Engineer: The target is pantothenate synthetase from Bacteroidota. The site for our 67-residue minibinder comprises the enzyme's N-terminal strand and the helices beside it.

The target sequence is MILFKTIRPLQTKLEKLRNNKLKIGFVPTMGALHSGHLSLMKEAKKQCDIVVCSIFVNPTQFNDKSDFDKYPVTIEQDIFLLETNKTDILFLPSVNEIYPQGTQHLQHFELGYLENILEGKYRPGHFQGVCNVVHRLLNIVRPDILFLGRKDYQQYLVVKKMMQDFYPSINIQAVNTARETSGLAMSSRNMRLSTNAHYKATALYESLQFIQQHIASSDIELLKVEAKEKILQSGFDKVDYVEVCDAETLLSVTTAEPGKQLIALAAAFIEDVRLIDNILL

The starting binder is MEVERENGMELTPEDERLYYVLLRMQKEEGRKEPVRLEVIFDDEARILEVSPEGRPKLGVTSPAPEL

This is the structural model for those sequences.
Amino acid sequence: MILFKTIRPLQTKLEKLRNNKLKIGFVPTMGALHSGHLSLMKEAKKQCDIVVCSIFVNPTQFNDKSDFDKYPVTIEQDIFLLETNKTDILFLPSVNEIYPQGTQHLQHFELGYLENILEGKYRPGHFQGVCNVVHRLLNIVRPDILFLGRKDYQQYLVVKKMMQDFYPSINIQAVNTARETSGLAMSSRNMRLSTNAHYKATALYESLQFIQQHIASSDIELLKVEAKEKILQSGFDKVDYVEVCDAETLLSVTTAEPGKQLIALAAAFIEDVRLIDNILL
Amino acid sequence: MEVERENGMELTPEDERLYYVLLRMQKEEGRKEPVRLEVIFDDEARILEVSPEGRPKLGVTSPAPEL
Repeated sequence: MILFKTIRPLQTKLEKLRNNKLKIGFVPTMGALHSGHLSLMKEAKKQCDIVVCSIFVNPTQFNDKSDFDKYPVTIEQDIFLLETNKTDILFLPSVNEIYPQGTQHLQHFELGYLENILEGKYRPGHFQGVCNVVHRLLNIVRPDILFLGRKDYQQYLVVKKMMQDFYPSINIQAVNTARETSGLAMSSRNMRLSTNAHYKATALYESLQFIQQHIASSDIELLKVEAKEKILQSGFDKVDYVEVCDAETLLSVTTAEPGKQLIALAAAFIEDVRLIDNILL
Repeated sequence: MEVERENGMELTPEDERLYYVLLRMQKEEGRKEPVRLEVIFDDEARILEVSPEGRPKLGVTSPAPEL
């Protein structure tokens, strides 16, 4: 594995690889890697000749300073995991490398309603910060394929929308959510849970599975209310949302229409940790 | 830590942390080949290596000029 700390030598290396007609896959991360991130790199390695991982805790996508300050940093472990999983290139930039003019007066992206619903409602400015960092990283790396996790499904759709405007030749792929044996979605924020809370957190996915099992035979509004109650009764402190949406638009639906792919999404707090998950219906 | 290095080179705190990562890889994975990590900056490449016997080595080179 080659570790690049700066943009210029990274781009020189990537240009040589492109001149040799090697296909470049890109997996952007905030570090604190888990087997979910490693599944993205394995998928990228299947489809591409060269896998580039980035580790950068982006300050502009945190709407809460406390969440940014508490974000886990495990760079030595991350390097160990990347090397043992045969990642080709690690890009490990400083904040000044990504934001040489600072984090003030950033570009605005036209995201429409998609930035104002679900995660965008509860995390104002989050998706603008995501688009700013992904735009900068894509301009630096210029991959053939961008790989994102399905756990952040709305983020995947937001990034896809931005890429239609700025990077129409770059493919984007969502990789299926990696899960613990319990079904809990793998997330770097799971490191902040106590053992007891970690066990209780499985109710997030189980409540989405309840919606999936009953979607064909039950009222959607009733399923959302029951799923929310199941999450709270399991020991979650607060539920931001439980929603059933069109999977392409993320607009809420009240009835299941034939031929329309639906998705159930939830966000809830346990021990001051905000967890998200989704399931195709 | 005793590291084989070119004359006049200094270990950084980051180099030492990375050597412990490479030593861990050598030990836990039982690698038969040297474990090597290149750390690349604008004007410098730092080449960290641990032999199969666990011997650390540091090389420092200038990156090839662009264009």

Analyst: All structures and binding effects here are computed rather than measured, so they may be mistaken.

Engineer: Each candidate makes replacements in the current lead, the best binder so far. How does p.Arg17Ile + p.Arg24Val + p.Glu66Asp fare?

Analyst: Binder Arg17 and Glu66 form salt bridges with target Glu76 and Arg8, respectively, while binder Arg24 hydrogen-bonds to target Gln77 and touches target Phe80. The candidate is far inferior to the start by the score. Those three polar links disappear, and the aspartate pairs with target Lys16 instead. Losing the original salt bridges may matter, but no replacement is isolated.

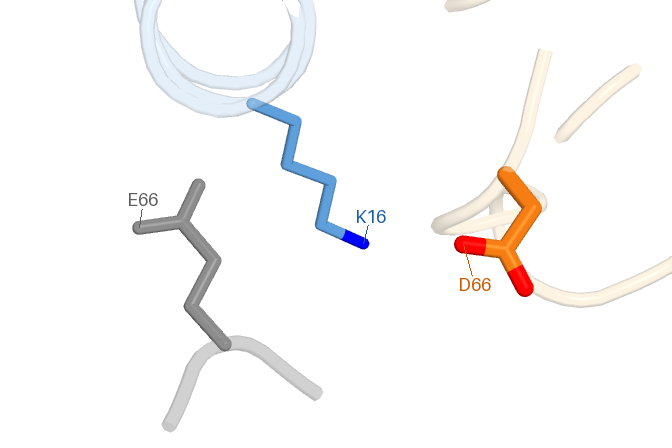
Binder p.Glu66Asp near target Lys16, with the old binder laid onto the new pose: old side chain gray, new orange, target residues blue. Dashes in these pictures mark polar contacts in a single prediction; only those that persist from model to model count as bonds in the text.

Engineer: What about p.Met25Ile?

Analyst: Met25, in the binder's helix, rests against target Phe80 and Glu83. By the score, this candidate is superior, and it becomes the current lead. Isoleucine keeps both contacts and adds target Thr84, while binder Glu38 gains a backbone hydrogen bond to target Met1. The compact, branched side chain may seat the binder more snugly.

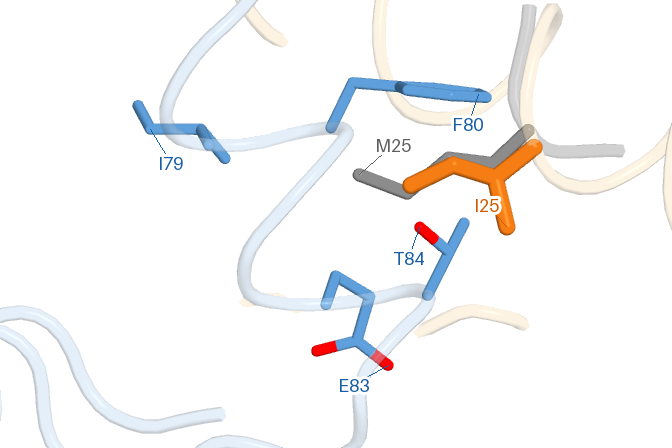
Binder p.Met25Ile with target Ile79, Phe80, Glu83 and Thr84.

Engineer: And p.Asp42Gln?

Analyst: Asp42, in a binder loop, hydrogen-bonds to target Thr6 through both backbone and side chain. The score is about level, so the current lead stays. Glutamine retains the backbone bond and packing, suggesting that the lost side-chain bond contributes little.

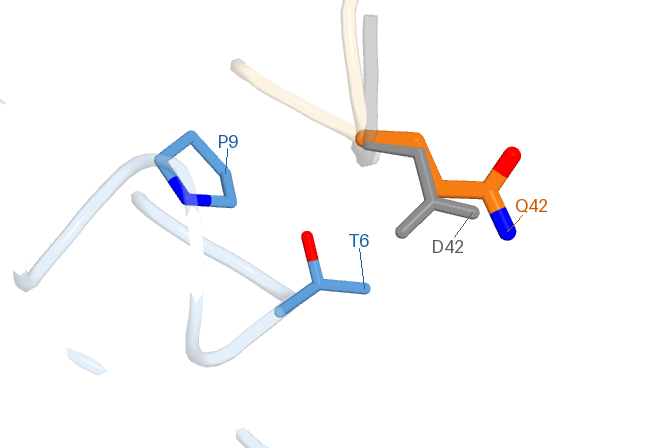
Binder p.Asp42Gln beside target Thr6 and Pro9.

Engineer: What happens with p.Arg24Met + p.Leu37Trp?

Analyst: Binder Arg24 meets target Gln77 and Phe80, and Leu37, on the binder's first strand, touches target Met1. This pair is far inferior by the score. Methionine loses the bond to target Gln77. Tryptophan adds target Leu3, Ile79 and Glu83, but the backbone bond to target Met1 goes, as does binder Ile25's contact with target Thr84. The large ring may wedge the surfaces apart.

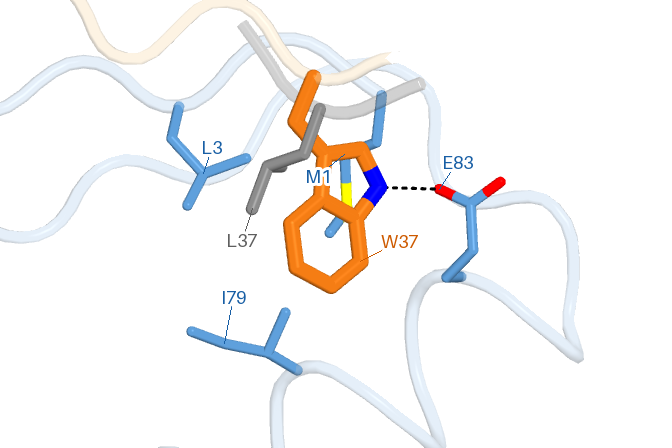
Binder p.Leu37Trp among target Met1, Leu3, Ile79 and Glu83.

Engineer: How about p.Ile25Val + p.Leu37Glu + p.Phe41Leu?

Analyst: Binder Ile25 contacts target Phe80, Glu83 and Thr84; binder Leu37, target Met1; and binder Phe41, target Lys5 and Thr6. The result is far inferior by the score. The binder cannot be placed reliably, so there are no new contacts to interpret. Putting a negative charge in leucine's largely hydrophobic surroundings is one possible cause.

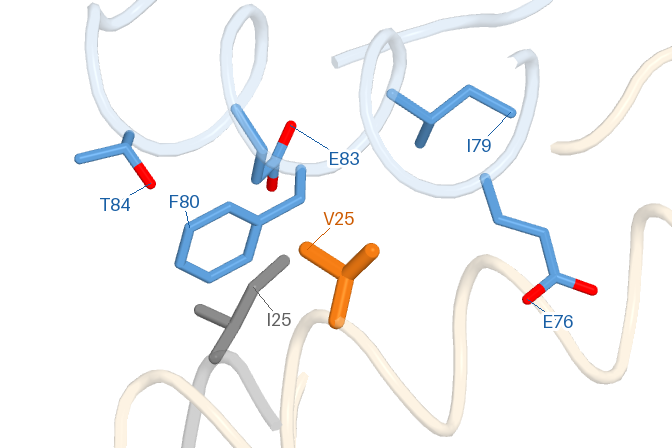
Binder p.Ile25Val with target Glu76, Ile79, Phe80, Glu83 and Thr84.

Engineer: What does p.Ile25Leu + p.Glu38Tyr do?

Analyst: Binder Ile25 sits on the target helix, while binder Glu38 touches target Ile2 and pairs its backbone with target Met1 and Leu3. The score rates this candidate inferior. Leucine misses target Thr84, and tyrosine loses the bond to target Met1. New contacts from the binder's tail apparently fail to compensate.

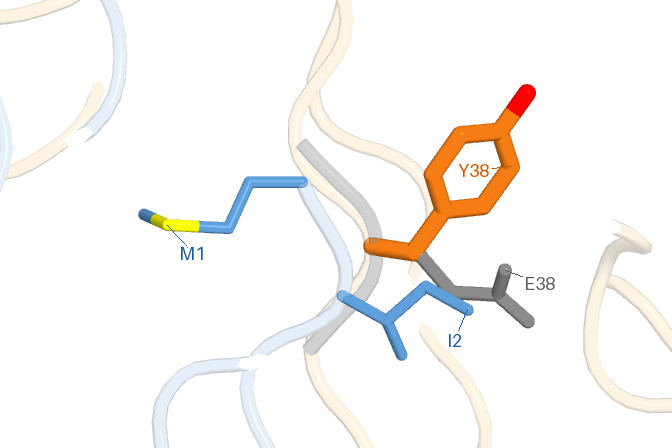
Binder p.Glu38Tyr beside target Met1 and Ile2.

Engineer: And p.Glu38Asp + p.Phe41Thr?

Analyst: Binder Glu38 pairs with the target strand, and binder Phe41 lies against target Lys5 and Thr6. This candidate is superior by the score, so both replacements join p.Met25Ile in the current lead. Aspartate keeps glutamate's contacts, threonine touches only target Lys5, and binder Asp42 ends up near the like-charged target Glu97. These contacts do not explain the gain, though threonine generally suits strands.

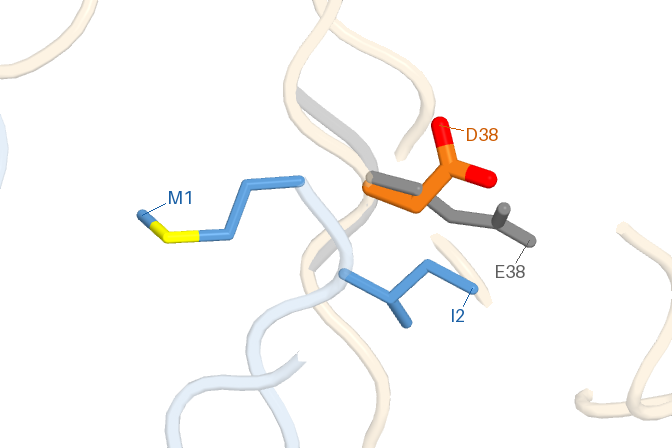
Binder p.Glu38Asp beside target Met1 and Ile2.

Engineer: Where does p.Arg24Ala + p.Glu28Gln land?

Analyst: Binder Arg24 and Glu28 both touch target Phe80, and the arginine also bonds to target Gln77. It roughly ties with the current lead and is not kept. Both new residues still reach target Phe80, so the lost hydrogen bond looks dispensable here.

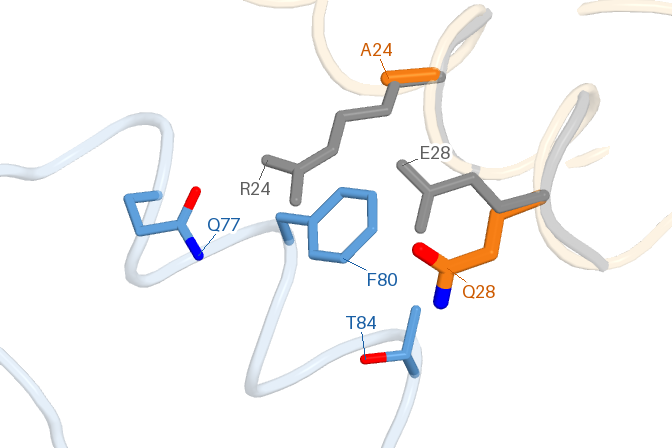
Binder p.Arg24Ala + p.Glu28Gln with target Gln77, Phe80 and Thr84.

Engineer: What about p.Ile40Trp + p.Ala45Val?

Analyst: Binder Ile40 nestles against target Ile2, Phe4 and Pro9, with backbone bonds to target Leu3 and Lys5. Binder Ala45 has no consistent target partner. The score is essentially unchanged, and neither replacement carries forward. Tryptophan preserves isoleucine's contacts and valine adds none, although binder Asp38 loses target Ile2. This patch seems to accept a larger hydrophobic group.

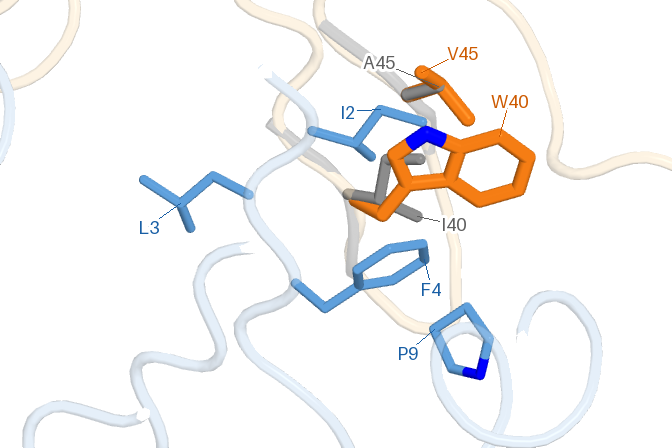
Binder p.Ile40Trp + p.Ala45Val with target Ile2, Leu3, Phe4 and Pro9.

Engineer: How does p.Asp42Asn compare?

Analyst: Binder Asp42 bonds to target Thr6 and lies near target Glu97. The two designs score about alike, so aspartate stays. Asparagine keeps both hydrogen bonds and removes the like-charge pairing, which suggests that repulsion costs little.

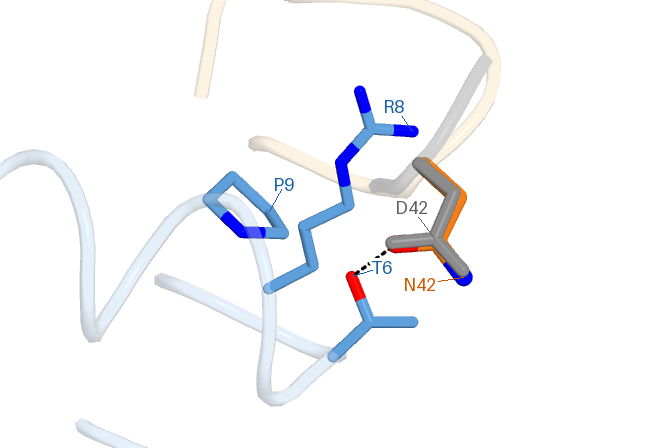
Binder p.Asp42Asn near target Thr6, Arg8 and Pro9.

Engineer: And p.Arg31Leu?

Analyst: Arg31, in the loop after the binder's helix, leans on target Glu83 and forms a salt bridge with it. Leucine is inferior by the score. It makes no lasting target contact, probably because it lacks both the reach and the positive charge to engage that carboxylate.

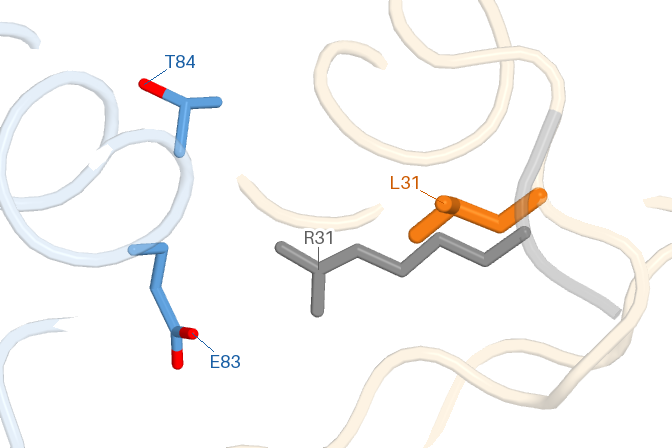
Binder p.Arg31Leu near target Glu83 and Thr84.

Engineer: What comes of p.Glu28Arg + p.Arg31Ser?

Analyst: Binder Glu28 touches target Phe80, and binder Arg31 pairs with target Glu83. By the score, the combination is inferior. The new arginine stays on target Phe80, serine finds no partner, and binder Glu29 loses target Thr84. A nearby positive charge apparently cannot substitute for the salt bridge.

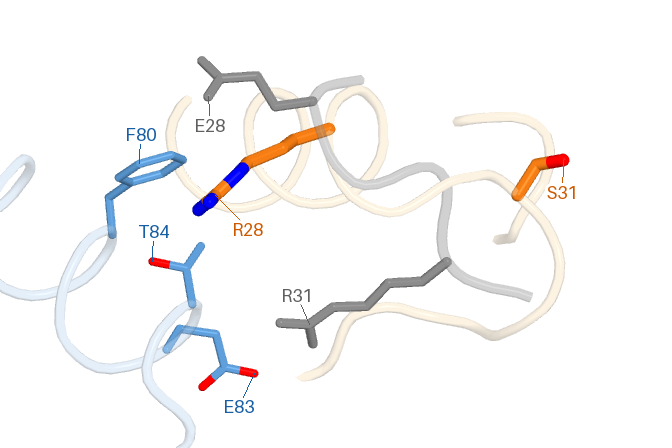
Binder p.Glu28Arg + p.Arg31Ser with target Phe80, Glu83 and Thr84.

Engineer: How about p.Glu14Asp?

Analyst: Glu14, early in the binder's helix, forms a salt bridge with target Lys5. The score hardly moves, and the current lead stands. Aspartate makes the same bridge, perhaps because the flexible lysine accommodates a shorter partner.

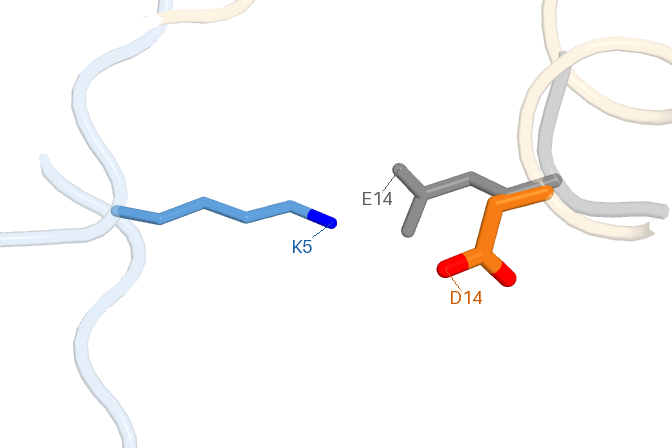
Binder p.Glu14Asp beside target Lys5.

Engineer: What does p.Leu37Tyr do?

Analyst: Binder Leu37 touches only target Met1. Tyrosine is inferior by the score. Like tryptophan, it adds target Leu3, Ile79 and Glu83, while binder Ile25 loses target Thr84 and binder Asp38 loses its bond to target Met1. Seeing this pattern from a lone replacement supports the inference that bulk here disturbs neighbouring contacts.

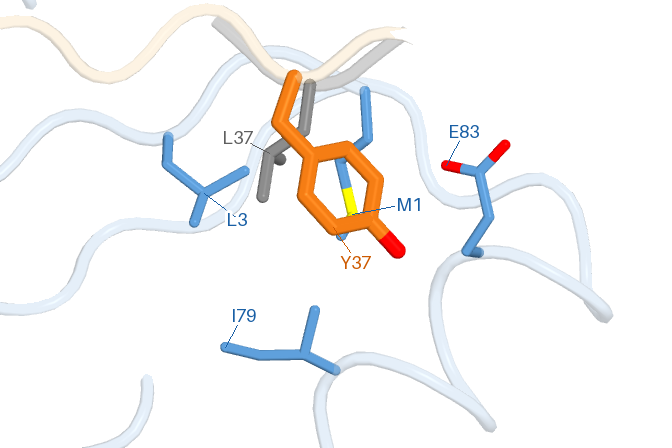
Binder p.Leu37Tyr among target Met1, Leu3, Ile79 and Glu83.

Engineer: And p.Glu28Arg + p.Ile40Met + p.Leu67Phe?

Analyst: Binder Glu28 meets target Phe80; binder Ile40, target Ile2, Phe4 and Pro9; and binder Leu67, target Lys13. This candidate scores as inferior. Arginine keeps target Phe80, but phenylalanine has no stable contact. Methionine retains the backbone bonds yet packs against target Phe4 alone. Thinner hydrophobic packing may be responsible, though the effects cannot be separated.

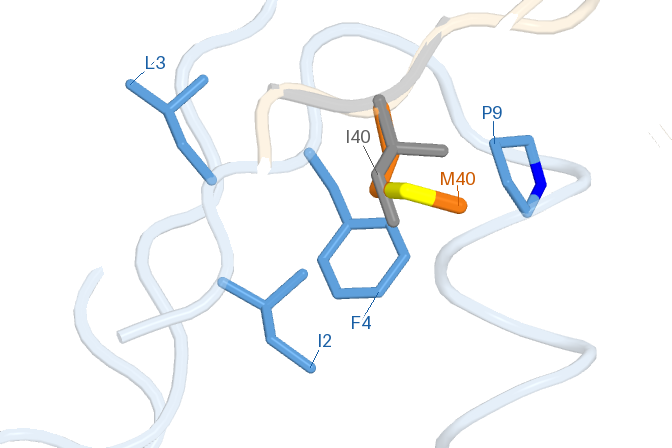
Binder p.Ile40Met with target Ile2, Leu3, Phe4 and Pro9.

Engineer: How does p.Tyr19Phe + p.Glu28Val + p.Glu66Leu fare?

Analyst: Binder Tyr19 has no regular target contact, binder Glu28 touches target Phe80, and binder Glu66 now only grazes target Lys16. The candidate is superior by the score and becomes the current lead. Phenylalanine remains off the interface, valine rests on target Phe80, and leucine brushes target Lys13. Binder Leu67 gains packing against target Pro9 and a backbone hydrogen bond to target Lys16. A nonpolar neighbour for the target's aromatic ring or a better-seated tail could help, but no single replacement can take the credit.

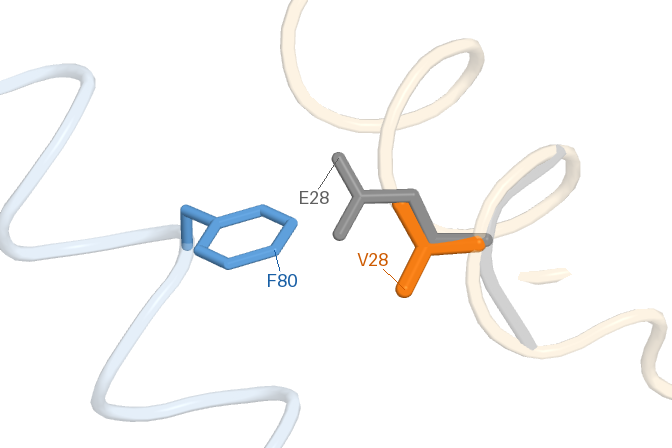
Binder p.Glu28Val beside target Phe80.

Engineer: Which design is best overall?

Analyst: That one, carrying p.Tyr19Phe + p.Met25Ile + p.Glu28Val + p.Glu38Asp + p.Phe41Thr + p.Glu66Leu. It is far superior to the start by the score, with a confidently predicted interface.

Its sequence is MEVERENGMELTPEDERLFYVLLRIQKVEGRKEPVRLDVITDDEARILEVSPEGRPKLGVTSPAPLL

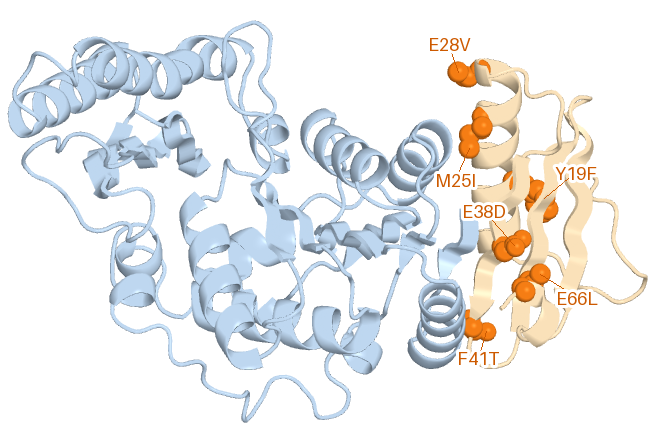
The whole final complex, with the target pale blue, the binder pale orange and side chains that differ from the start as orange spheres.

Engineer: What does this target want from a binder?

Analyst: The predictions favor a binder strand whose backbone at positions 36, 38 and 40 pairs with target Met1, Leu3 and Lys5. Along it, they favor leucine at 37 and a hydrophobic residue at 40, such as isoleucine or tryptophan, that covers target Ile2, Phe4 and Pro9.

On the binder's helix, they favor compact nonpolar side chains around target Phe80: isoleucine at 25, accompanied in the best design by valines at 21 and 28. Binder Arg31 supplies the preferred partner for target Glu83. Binder Arg17 pairs with target Glu76, and either acidic residue at binder position 14 serves target Lys5. Binder positions 24 and 42 appear more forgiving.

The predictions argue against large aromatics at binder position 37, removing the arginine at 31 and, less certainly, methionine at 40. Extra contacts seem not to pay when they disrupt the strand pairing or the fit between helices.